Engineer: A methionine lies amid the helical site on our target, a bacterial DUF4398 domain-containing protein. The target sequence is: MDRLVALAVVAVSLGACGGMSREAARREVQQLTVLYQENRPKFVVQKQEMIQAKSCERATALRAAADELVKEAAMSPSKDDTLTLVQMELNQAAKECRAK

The starting antibody Fv is: VH: QVQLQQSGPELEKPGASVKISCKASGYTFTGYLTNWVKQSHGKSLEWIGLIYARYGHISYNQKFRGKATLTVDKSSSTAYMDLLSLTSEDSAVYFCARGKVRPNNFDYWGSGTPVTVSS VL: DIELTQSPAIMSASPGEKVTMTCSASSSVSPIHWYQQKSGTSPKRWIYDTSKLASGVPGRFSGSGSGNSYSLTISSVEAEDDATYYCQQDLGGLSTFGSGTKVEIK

Here is the predicted structure of the unmutated complex.
């Protein structure tokens, strides 16, 4: 029962609005933050691919997740500028995606 | 003393380009954002974009993409803004301003660089 | 884009009066920052993080608000307060300024 319920929830989330679940978006932002630190050129390529593919719902979901994560980080004694820089990149990407 | 020293007034013709400099002193340049702000004829302020010298991160107000290009020279602690394909609408005073990555409020400002685009 | 609407655009006050100006956001923002600009000079940070006074700012200034609505209050204006005041938000690393409130002291 629990596995079937979990699979149904995941399937519904993936297909619901053509967008990402909140939790999937938060995980991806954390992965993008690591990528930014370790390989910024690859981060830039992935950002541009998202814009060029017109994945605007995905860009918006990632922007929203980054905003949440930055707000949560500001509530703790953390000095991680990289997450904030990724937030800035995602906000710009979401705007560029919708610009024409 | 934290200071942002901007280059002097510019007078240009339509279609030309101009490069404005902003030399930082009194702080670790790579530890802060440099913001650029346009003010047309004593009117409201428009944020153009920012550059973070540590990682080369640049963000633009979408309105200014293709008009403004931001660069830095870490060795001289200097930020630059190029304005391309000038028109009379680009006539303004341009400021650079320092901010932290978060929050990005502008605690120190340059004196401004007037740019006049004449017919 | 988040738009910041300042009101009023222009106001007059006599020395000693209390003045309040507002900054309204098109969507929820936090925090808001304020700048004072006198004619012919660069803006100066005045209030940051909604309510914190920048260094050297007189105690007659205060900032408040949350969500979509923020204000700057001068409890008893003085002649030196003659200036334009701008609000600014920086949510998501994309800054916006309000259109400004010009305070004229008579």
């Amino acid at each position: 029962m629990d596995r079937l319920v979990a699979l149904a929830v995941v399937a519904v989330s993936l297909g619901a609005c053509g967008g990402m679940s909140r939790e999937a978006a938060r995980r991806e932002v954390q992965q993008l933050t690591v990528l930014y630190q370790e390989n910024r050129p690859k981060f830039v390529v992935q950002k541009q691919e998202m814009i060029q593919a017109k994945s605007c719902e995905r860009a918006t979901a990632l922007r929203a997740a980054a905003d949440e994560l930055v707000k949560e980080a500001a509530m703790s004694p953390s000095k991680d500028d990289t997450l904030t820089l990724v937030q800035m990149e995602l906000n710009q990407a979401a705007k560029e995606c919708r610009a024409k | 003393q934290v200071q942002l020293q901007q280059s002097g007034p510019e007078l240009e013709k339509p279609g030309a380009s101009v490069k404005i400099s902003c030399k930082a002193s009194g702080y670790t340049f790579t530890g802060y954002l440099t913001n650029w702000v346009k003010q047309s004829h004593g009117k409201s302020l428009e944020w153009i974009g920012l550059i973070y010298a540590r990682y080369g991160h640049i963000s633009y107000n979408q309105k200014f993409r293709g008009k403004a290009t931001l660069t830095v020279d870490k060795s001289s602690s200097t930020a630059y803004m190029d304005l391309l394909s000038l028109t009379s609408e680009d006539s303004a005073v341009y400021f650079c301003a320092r901010g932290k990555v978060r929050p990005n409020n502008f605690d120190y400002w340059g004196s401004g660089t007037p740019v006049t685009v004449s017919s | 884009d988040i738009e910041l609407t300042q009101s009023p655009a222009i106001m007059s006050a006599s020395p000693g009066e209390k003045v309040t100006m507002t900054c309204s956001a098109s969507s929820s923002v936090s925090p808001i920052h304020w700048y004072q600009q006198k004619s012919g000079t660069s803006p100066k940070r005045w209030i940051y993080d909604t309510s914190k006074l920048a260094s050297g700012v007189p105690g007659r200034f205060s900032g408040s608000g949350s969500g979509n609505s923020y204000s700057l209050t001068i409890s008893s204006v003085e002649a030196e307060d003659d200036a334009t005041y701008y609000c600014q938000q920086d949510l998501g690393g994309l800054s916006t300024f309000g259109s400004g409130t010009k305070v004229e002291i008579k």

Analyst: Every structure and binding effect here comes from computation, with nothing measured. Numbering runs sequentially along each chain, not by an antibody scheme.

Engineer: Following heavy-chain Tyr55→Leu + Arg102→Ser, how does binding compare with the starting design?

Analyst: It is predicted to be far worse. Originally, Tyr55 rests against target Tyr36, Arg40 and Leu85, and Arg102 against target Thr84. The candidate has no reliable placement, so neither change can be singled out.

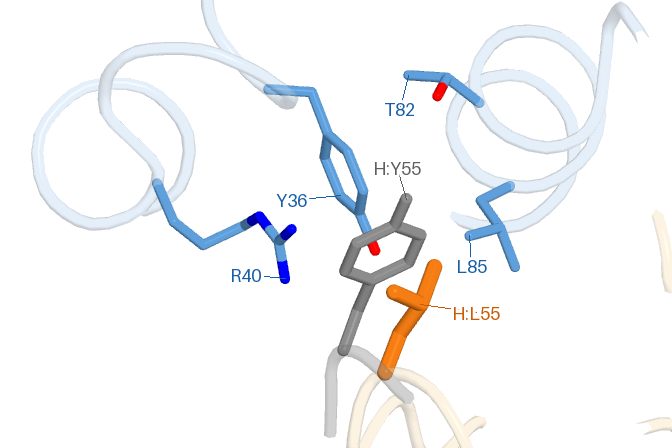
Heavy-chain Tyr55→Leu, old side chain gray and new orange, with target Tyr36, Arg40 and Leu85 in blue. The close-ups each come from a single predicted structure, whose polar contacts are dashed; the description keeps to bonds found in a majority of the models.

Engineer: Would heavy-chain Leu33→Trp + Tyr52→Phe be worth keeping?

Analyst: No, predicted binding declines sharply. Leu33 grazes target Met88, and Tyr52 leans on target Leu85. Tryptophan may crowd the interface, but the modelled complex is too uncertain to tell.

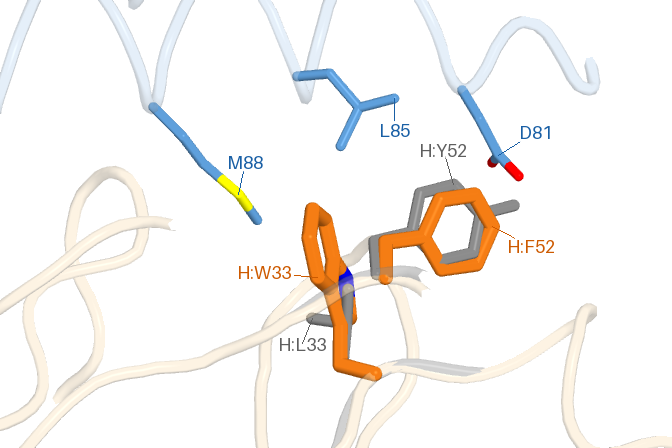
Heavy-chain Leu33→Trp + Tyr52→Phe, overlaid on the earlier pose, with target Asp81, Leu85 and Met88.

Engineer: Would heavy-chain Gly31→Ser + Tyr52→His + light-chain Leu94→Glu tighten or loosen the grip?

Analyst: Tighten it, by prediction, making this the best design so far. Leu94 simply lies against target Lys95, whereas Glu94 adds a salt bridge to it and a hydrogen bond to target Asn91. Heavy-chain position 31 still lacks steady contact, and His52 still meets target Leu85. Charge pairing plausibly helps, though its effect is not isolated.

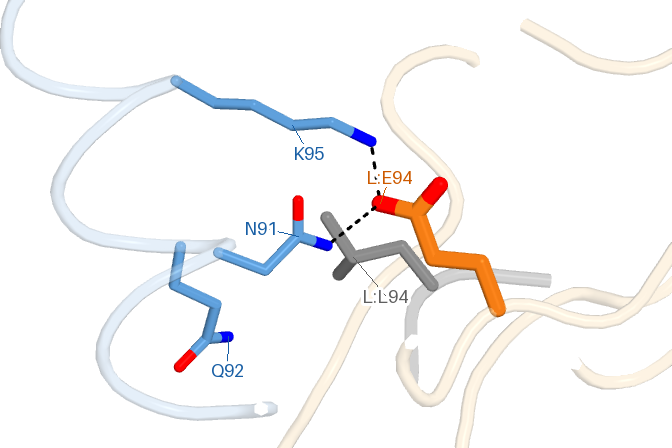
Light-chain Leu94→Glu with target Asn91, Gln92 and Lys95.

Engineer: Should I expect heavy-chain Ile58→Pro to leave binding intact?

Analyst: Expect it to get much worse. The Ile58 backbone hydrogen-bonds to target Gln92. Proline lacks an amide hydrogen and restricts the backbone, so it may disrupt this part of CDR-H2, although no dependable structure emerges.

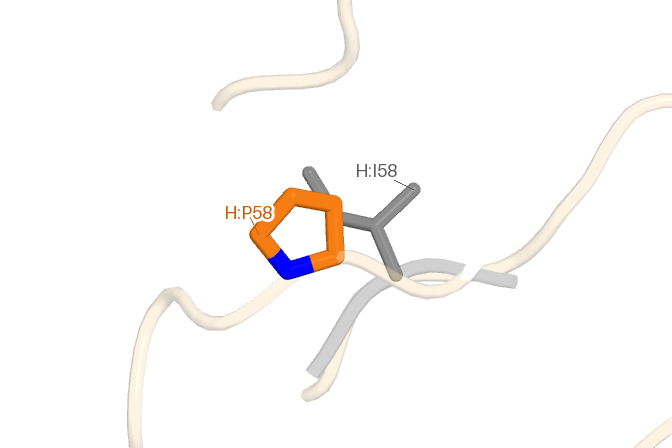
Heavy-chain Ile58→Pro, with no target residue near enough to draw.

Engineer: Does heavy-chain Leu50→Ile + Val101→Met + light-chain Glu94→Tyr make the binder stickier?

Analyst: No, less sticky in the model. Ile50 presses closer to target Met88, and Met101 trades target Thr84 for Met88. Tyr94 touches target Lys95 but forfeits the salt bridge and the Asn91 hydrogen bond. Heavy-chain His52 and Tyr55 also lose contacts, so the cost may be shared.

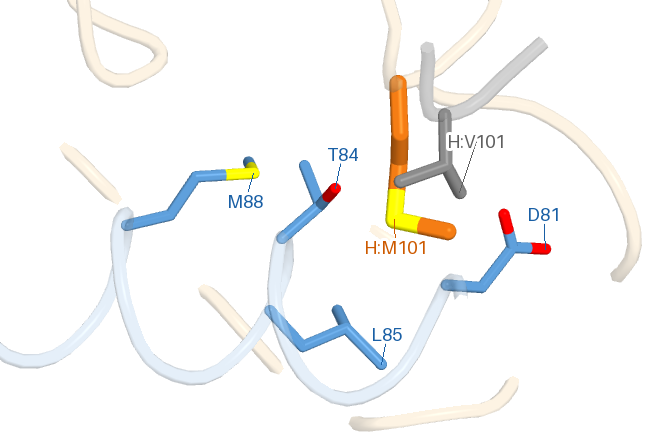
Heavy-chain Val101→Met with target Asp81, Thr84, Leu85 and Met88.

Engineer: Following heavy-chain His57→Phe, how does the candidate compare with the best design so far?

Analyst: It is predicted to bind far better, and is carried forward. His57 touches target Met88 and Glu89, hydrogen-bonding to the latter. Phe57 gives up that bond but also reaches target Leu85 and Gln92. Covering this partly greasy helix face with a nonpolar ring seems worth more than the bond. Heavy-chain Arg102 also settles against target Val70 and Thr84.

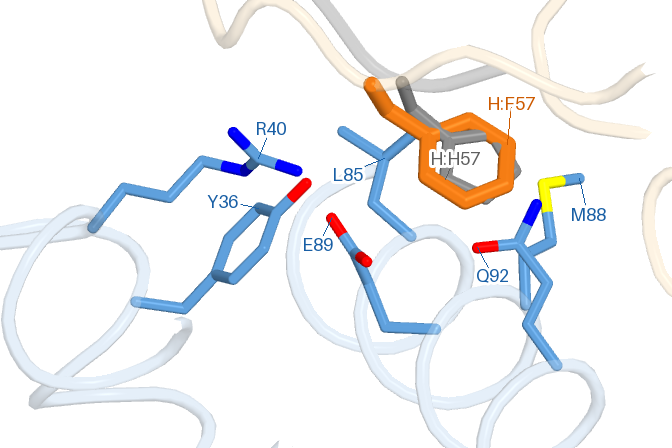
Heavy-chain His57→Phe with target Leu85, Met88, Glu89 and Gln92.

Engineer: Would light-chain Gly92→Glu + Gly93→Gln be worth adopting?

Analyst: No, computed binding declines. Glu92 forms a salt bridge with target Lys95, and Gln93 meets target Met88 more fully. However, Gly92's backbone hydrogen bond to target Asn91 disappears, and heavy-chain Arg102 leaves target Val70. Those losses, or reduced loop flexibility, may outweigh the gains.

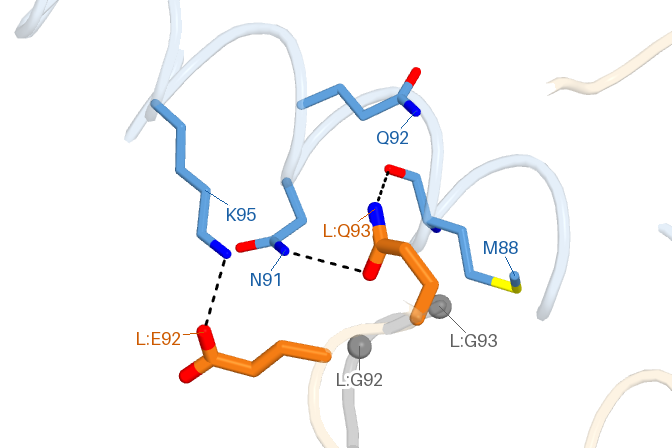
Light-chain Gly92→Glu + Gly93→Gln with target Met88, Asn91 and Lys95.

Engineer: Would heavy-chain Val101→Lys + Arg102→Lys + light-chain Gly92→His tighten or loosen the grip?

Analyst: Loosen it greatly, the prediction says. Val101 contacts target Asp81, Thr84 and Leu85, while Lys101 retains only Asp81. Lys102 shifts from target Thr84 toward Ala73 and Ala74. His92 gains a hydrogen bond to target Asp67, but apparently cannot offset CDR-H3's lost packing.

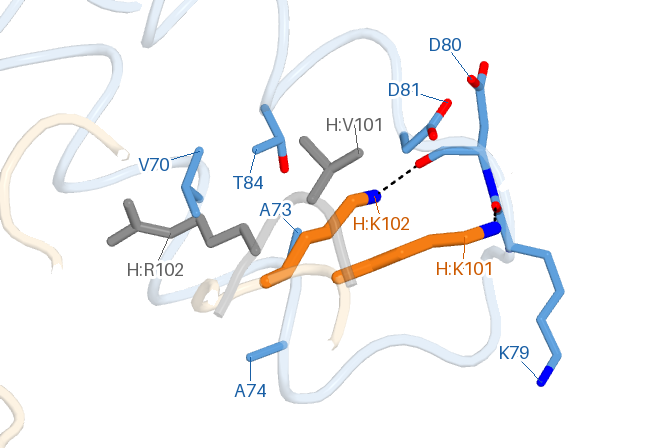
Heavy-chain Val101→Lys + Arg102→Lys, the old binder overlaid on the new pose, with target Val70, Ala74, Asp81 and Thr84.

Engineer: Should I expect heavy-chain His52→Trp + Phe57→Trp to alter binding?

Analyst: Yes, expect it to worsen. Trp52 extends from target Leu85 to Asp81 and Met88, and Trp57 hydrogen-bonds to target Glu89. Yet heavy-chain Tyr55 loses target Tyr36 and Arg40, suggesting that the bulkier rings displace their neighbours.

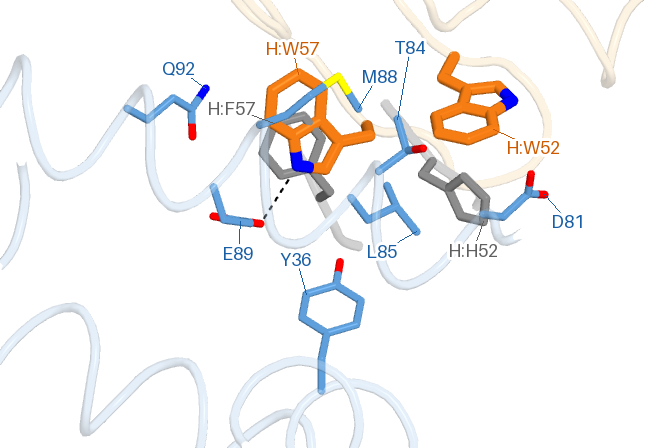
Heavy-chain His52→Trp + Phe57→Trp with target Asp81, Leu85, Met88 and Glu89.

Engineer: Does heavy-chain Tyr55→Arg + Ser59→Pro make it stickier?

Analyst: No, far less sticky, as modelled. Arg55 preserves tyrosine's contacts, and Pro59, like serine, only brushes the target. But heavy-chain Phe57 loses target Leu85 and Gln92, and neighbouring Ile58 loses its backbone bond. Proline may distort the strand, though arginine could also contribute.

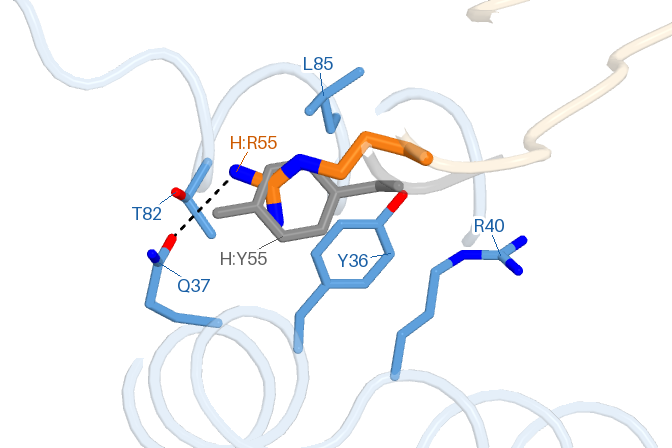
Heavy-chain Tyr55→Arg with target Tyr36, Arg40 and Leu85.

Engineer: After heavy-chain Ser31→Thr + Tyr55→Thr + Val101→Ala, how does binding compare?

Analyst: It is predicted to be worse than for the best design so far. Position 31 still just skims target Asp81. The smaller Thr55 and Ala101 both lose target Leu85, as does heavy-chain Phe57. Uncovering that leucine probably costs more than new polar bonds to target Asp81 repay.

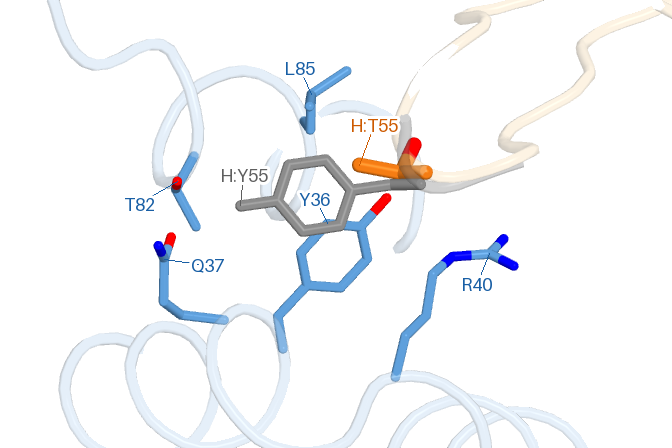
Heavy-chain Tyr55→Thr with target Tyr36, Arg40 and Leu85.

Engineer: Would light-chain Pro31→Ser + Gly92→Tyr be worth keeping?

Analyst: Yes, predicted binding improves, and both changes join the best design so far. In place of glycine's backbone bond to target Asn91, Tyr92 lies against target Arg63, Asp67, Gln87 and Asn91 and hydrogen-bonds to Asp67. A ring with a polar tip plausibly suits this polar patch. Position 31 has no steady contact either way, though it could act indirectly.

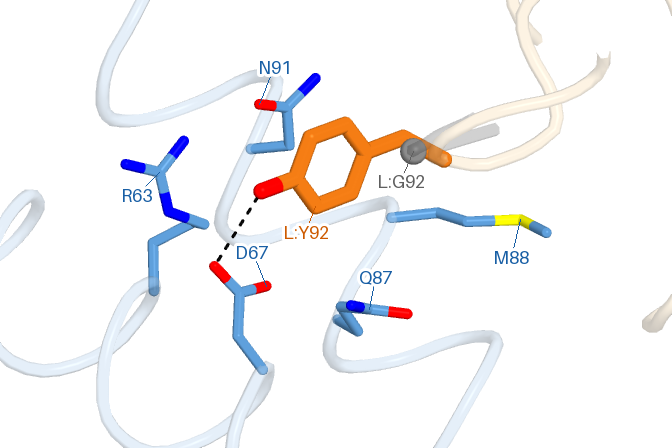
Light-chain Gly92→Tyr with target Arg63, Asp67, Gln87 and Asn91.

Engineer: Would heavy-chain Tyr55→Val tighten or loosen the grip?

Analyst: Likely neither, by prediction, so tyrosine stays. Valine keeps the contacts with target Tyr36 and Leu85 and the backbone hydrogen bond to target Arg40, suggesting that the ring is dispensable here.

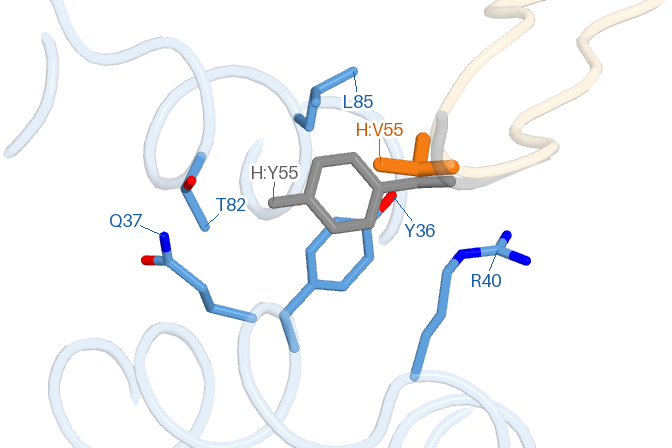
Heavy-chain Tyr55→Val with target Tyr36, Arg40 and Leu85.

Engineer: Should I expect heavy-chain Arg102→Asn + light-chain Gly93→Ser to leave binding intact?

Analyst: Expect it to weaken. Ser93 sits more firmly against target Met88 than glycine does, but Asn102 keeps only target Thr84 and loses Val70. Arginine's reach may matter, as may glycine's flexibility.

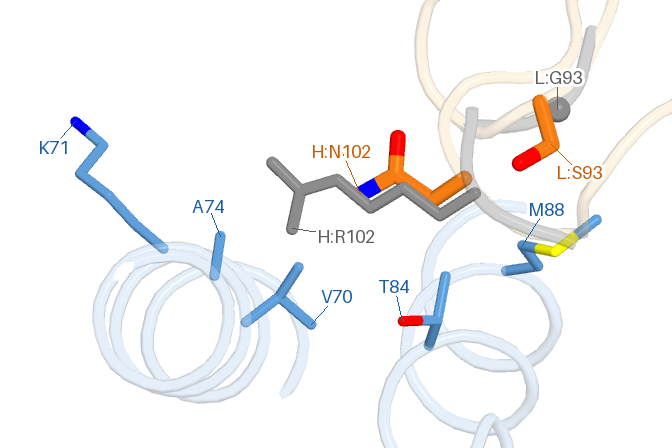
Heavy-chain Arg102→Asn + light-chain Gly93→Ser with target Val70, Thr84 and Met88.

Engineer: Does heavy-chain Phe57→Gln + light-chain Tyr92→Ser make it stickier?

Analyst: No, it is computed to be less sticky. Gln57 hydrogen-bonds to target Tyr36 and the Leu85 backbone but abandons Met88 and Gln92. Ser92 hardly reaches the patch that tyrosine covers. The new bonds seem a poor substitute for broad aromatic contact.

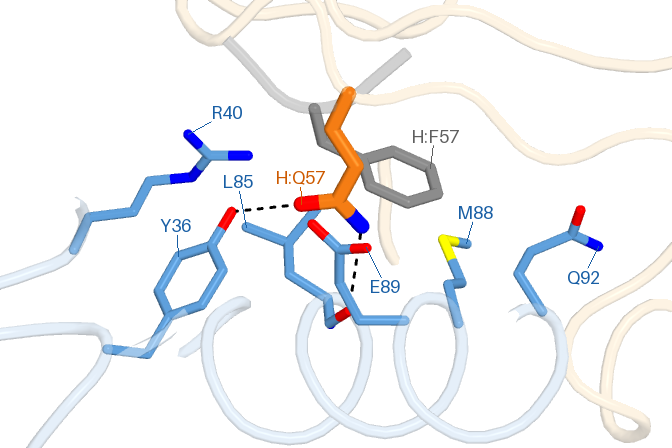
Heavy-chain Phe57→Gln with target Tyr36, Leu85, Met88 and Glu89.

Engineer: Following heavy-chain Phe57→Trp alone, how does binding compare with the best design so far?

Analyst: It is predicted to be worse. Tryptophan keeps phenylalanine's partners and adds a hydrogen bond to target Gln92. However, heavy-chain Ile58 loses its backbone bond, heavy-chain Arg102 leaves target Val70, and light-chain Tyr92 leaves target Arg63. The extra bulk appears to shift the wider interface.

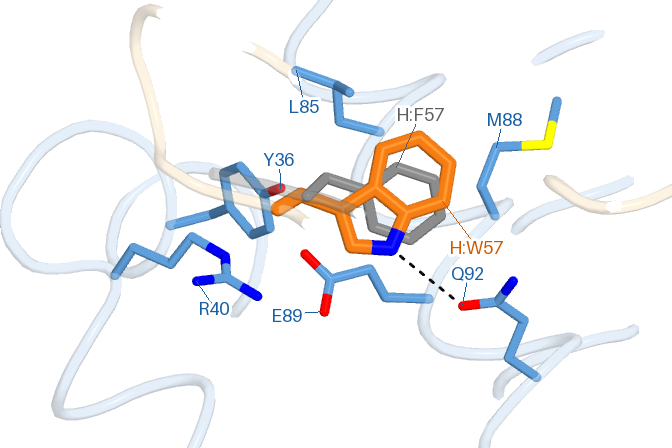
Heavy-chain Phe57→Trp with target Leu85, Met88, Glu89 and Gln92.

Engineer: Which design is best overall?

Analyst: The one with heavy-chain Gly31→Ser + Tyr52→His + His57→Phe and light-chain Pro31→Ser + Gly92→Tyr + Leu94→Glu. Its interface is confidently modelled, and its predicted binding is far better than the starting design's. Its sequence is: VH: QVQLQQSGPELEKPGASVKISCKASGYTFTSYLTNWVKQSHGKSLEWIGLIHARYGFISYNQKFRGKATLTVDKSSSTAYMDLLSLTSEDSAVYFCARGKVRPNNFDYWGSGTPVTVSS VL: DIELTQSPAIMSASPGEKVTMTCSASSSVSSIHWYQQKSGTSPKRWIYDTSKLASGVPGRFSGSGSGNSYSLTISSVEAEDDATYYCQQDLYGESTFGSGTKVEIK

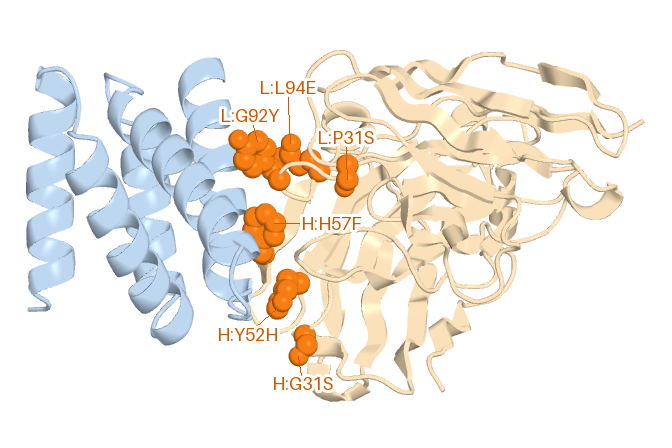
The final complex, target pale blue and binder pale orange, with side chains that differ from the start as orange spheres.

Engineer: What does this target want from a binder?

Analyst: The predictions favor nonpolar cover over target Leu85 and Met88, most clearly from phenylalanine at heavy-chain 57, which outdoes both histidine and tryptophan. Around it, they favor heavy-chain His52, Val101 and either tyrosine or valine at 55, with the long heavy-chain Arg102 reaching target Val70 and Thr84.

On the polar flank, they favor light-chain Tyr92 against target Asp67 and an acidic light-chain 94 against target Lys95, though both arrive alongside other changes. They disfavor candidates that put proline at heavy-chain 58 or 59, crowd the centre with tryptophan, or trade close packing for extra polar bonds.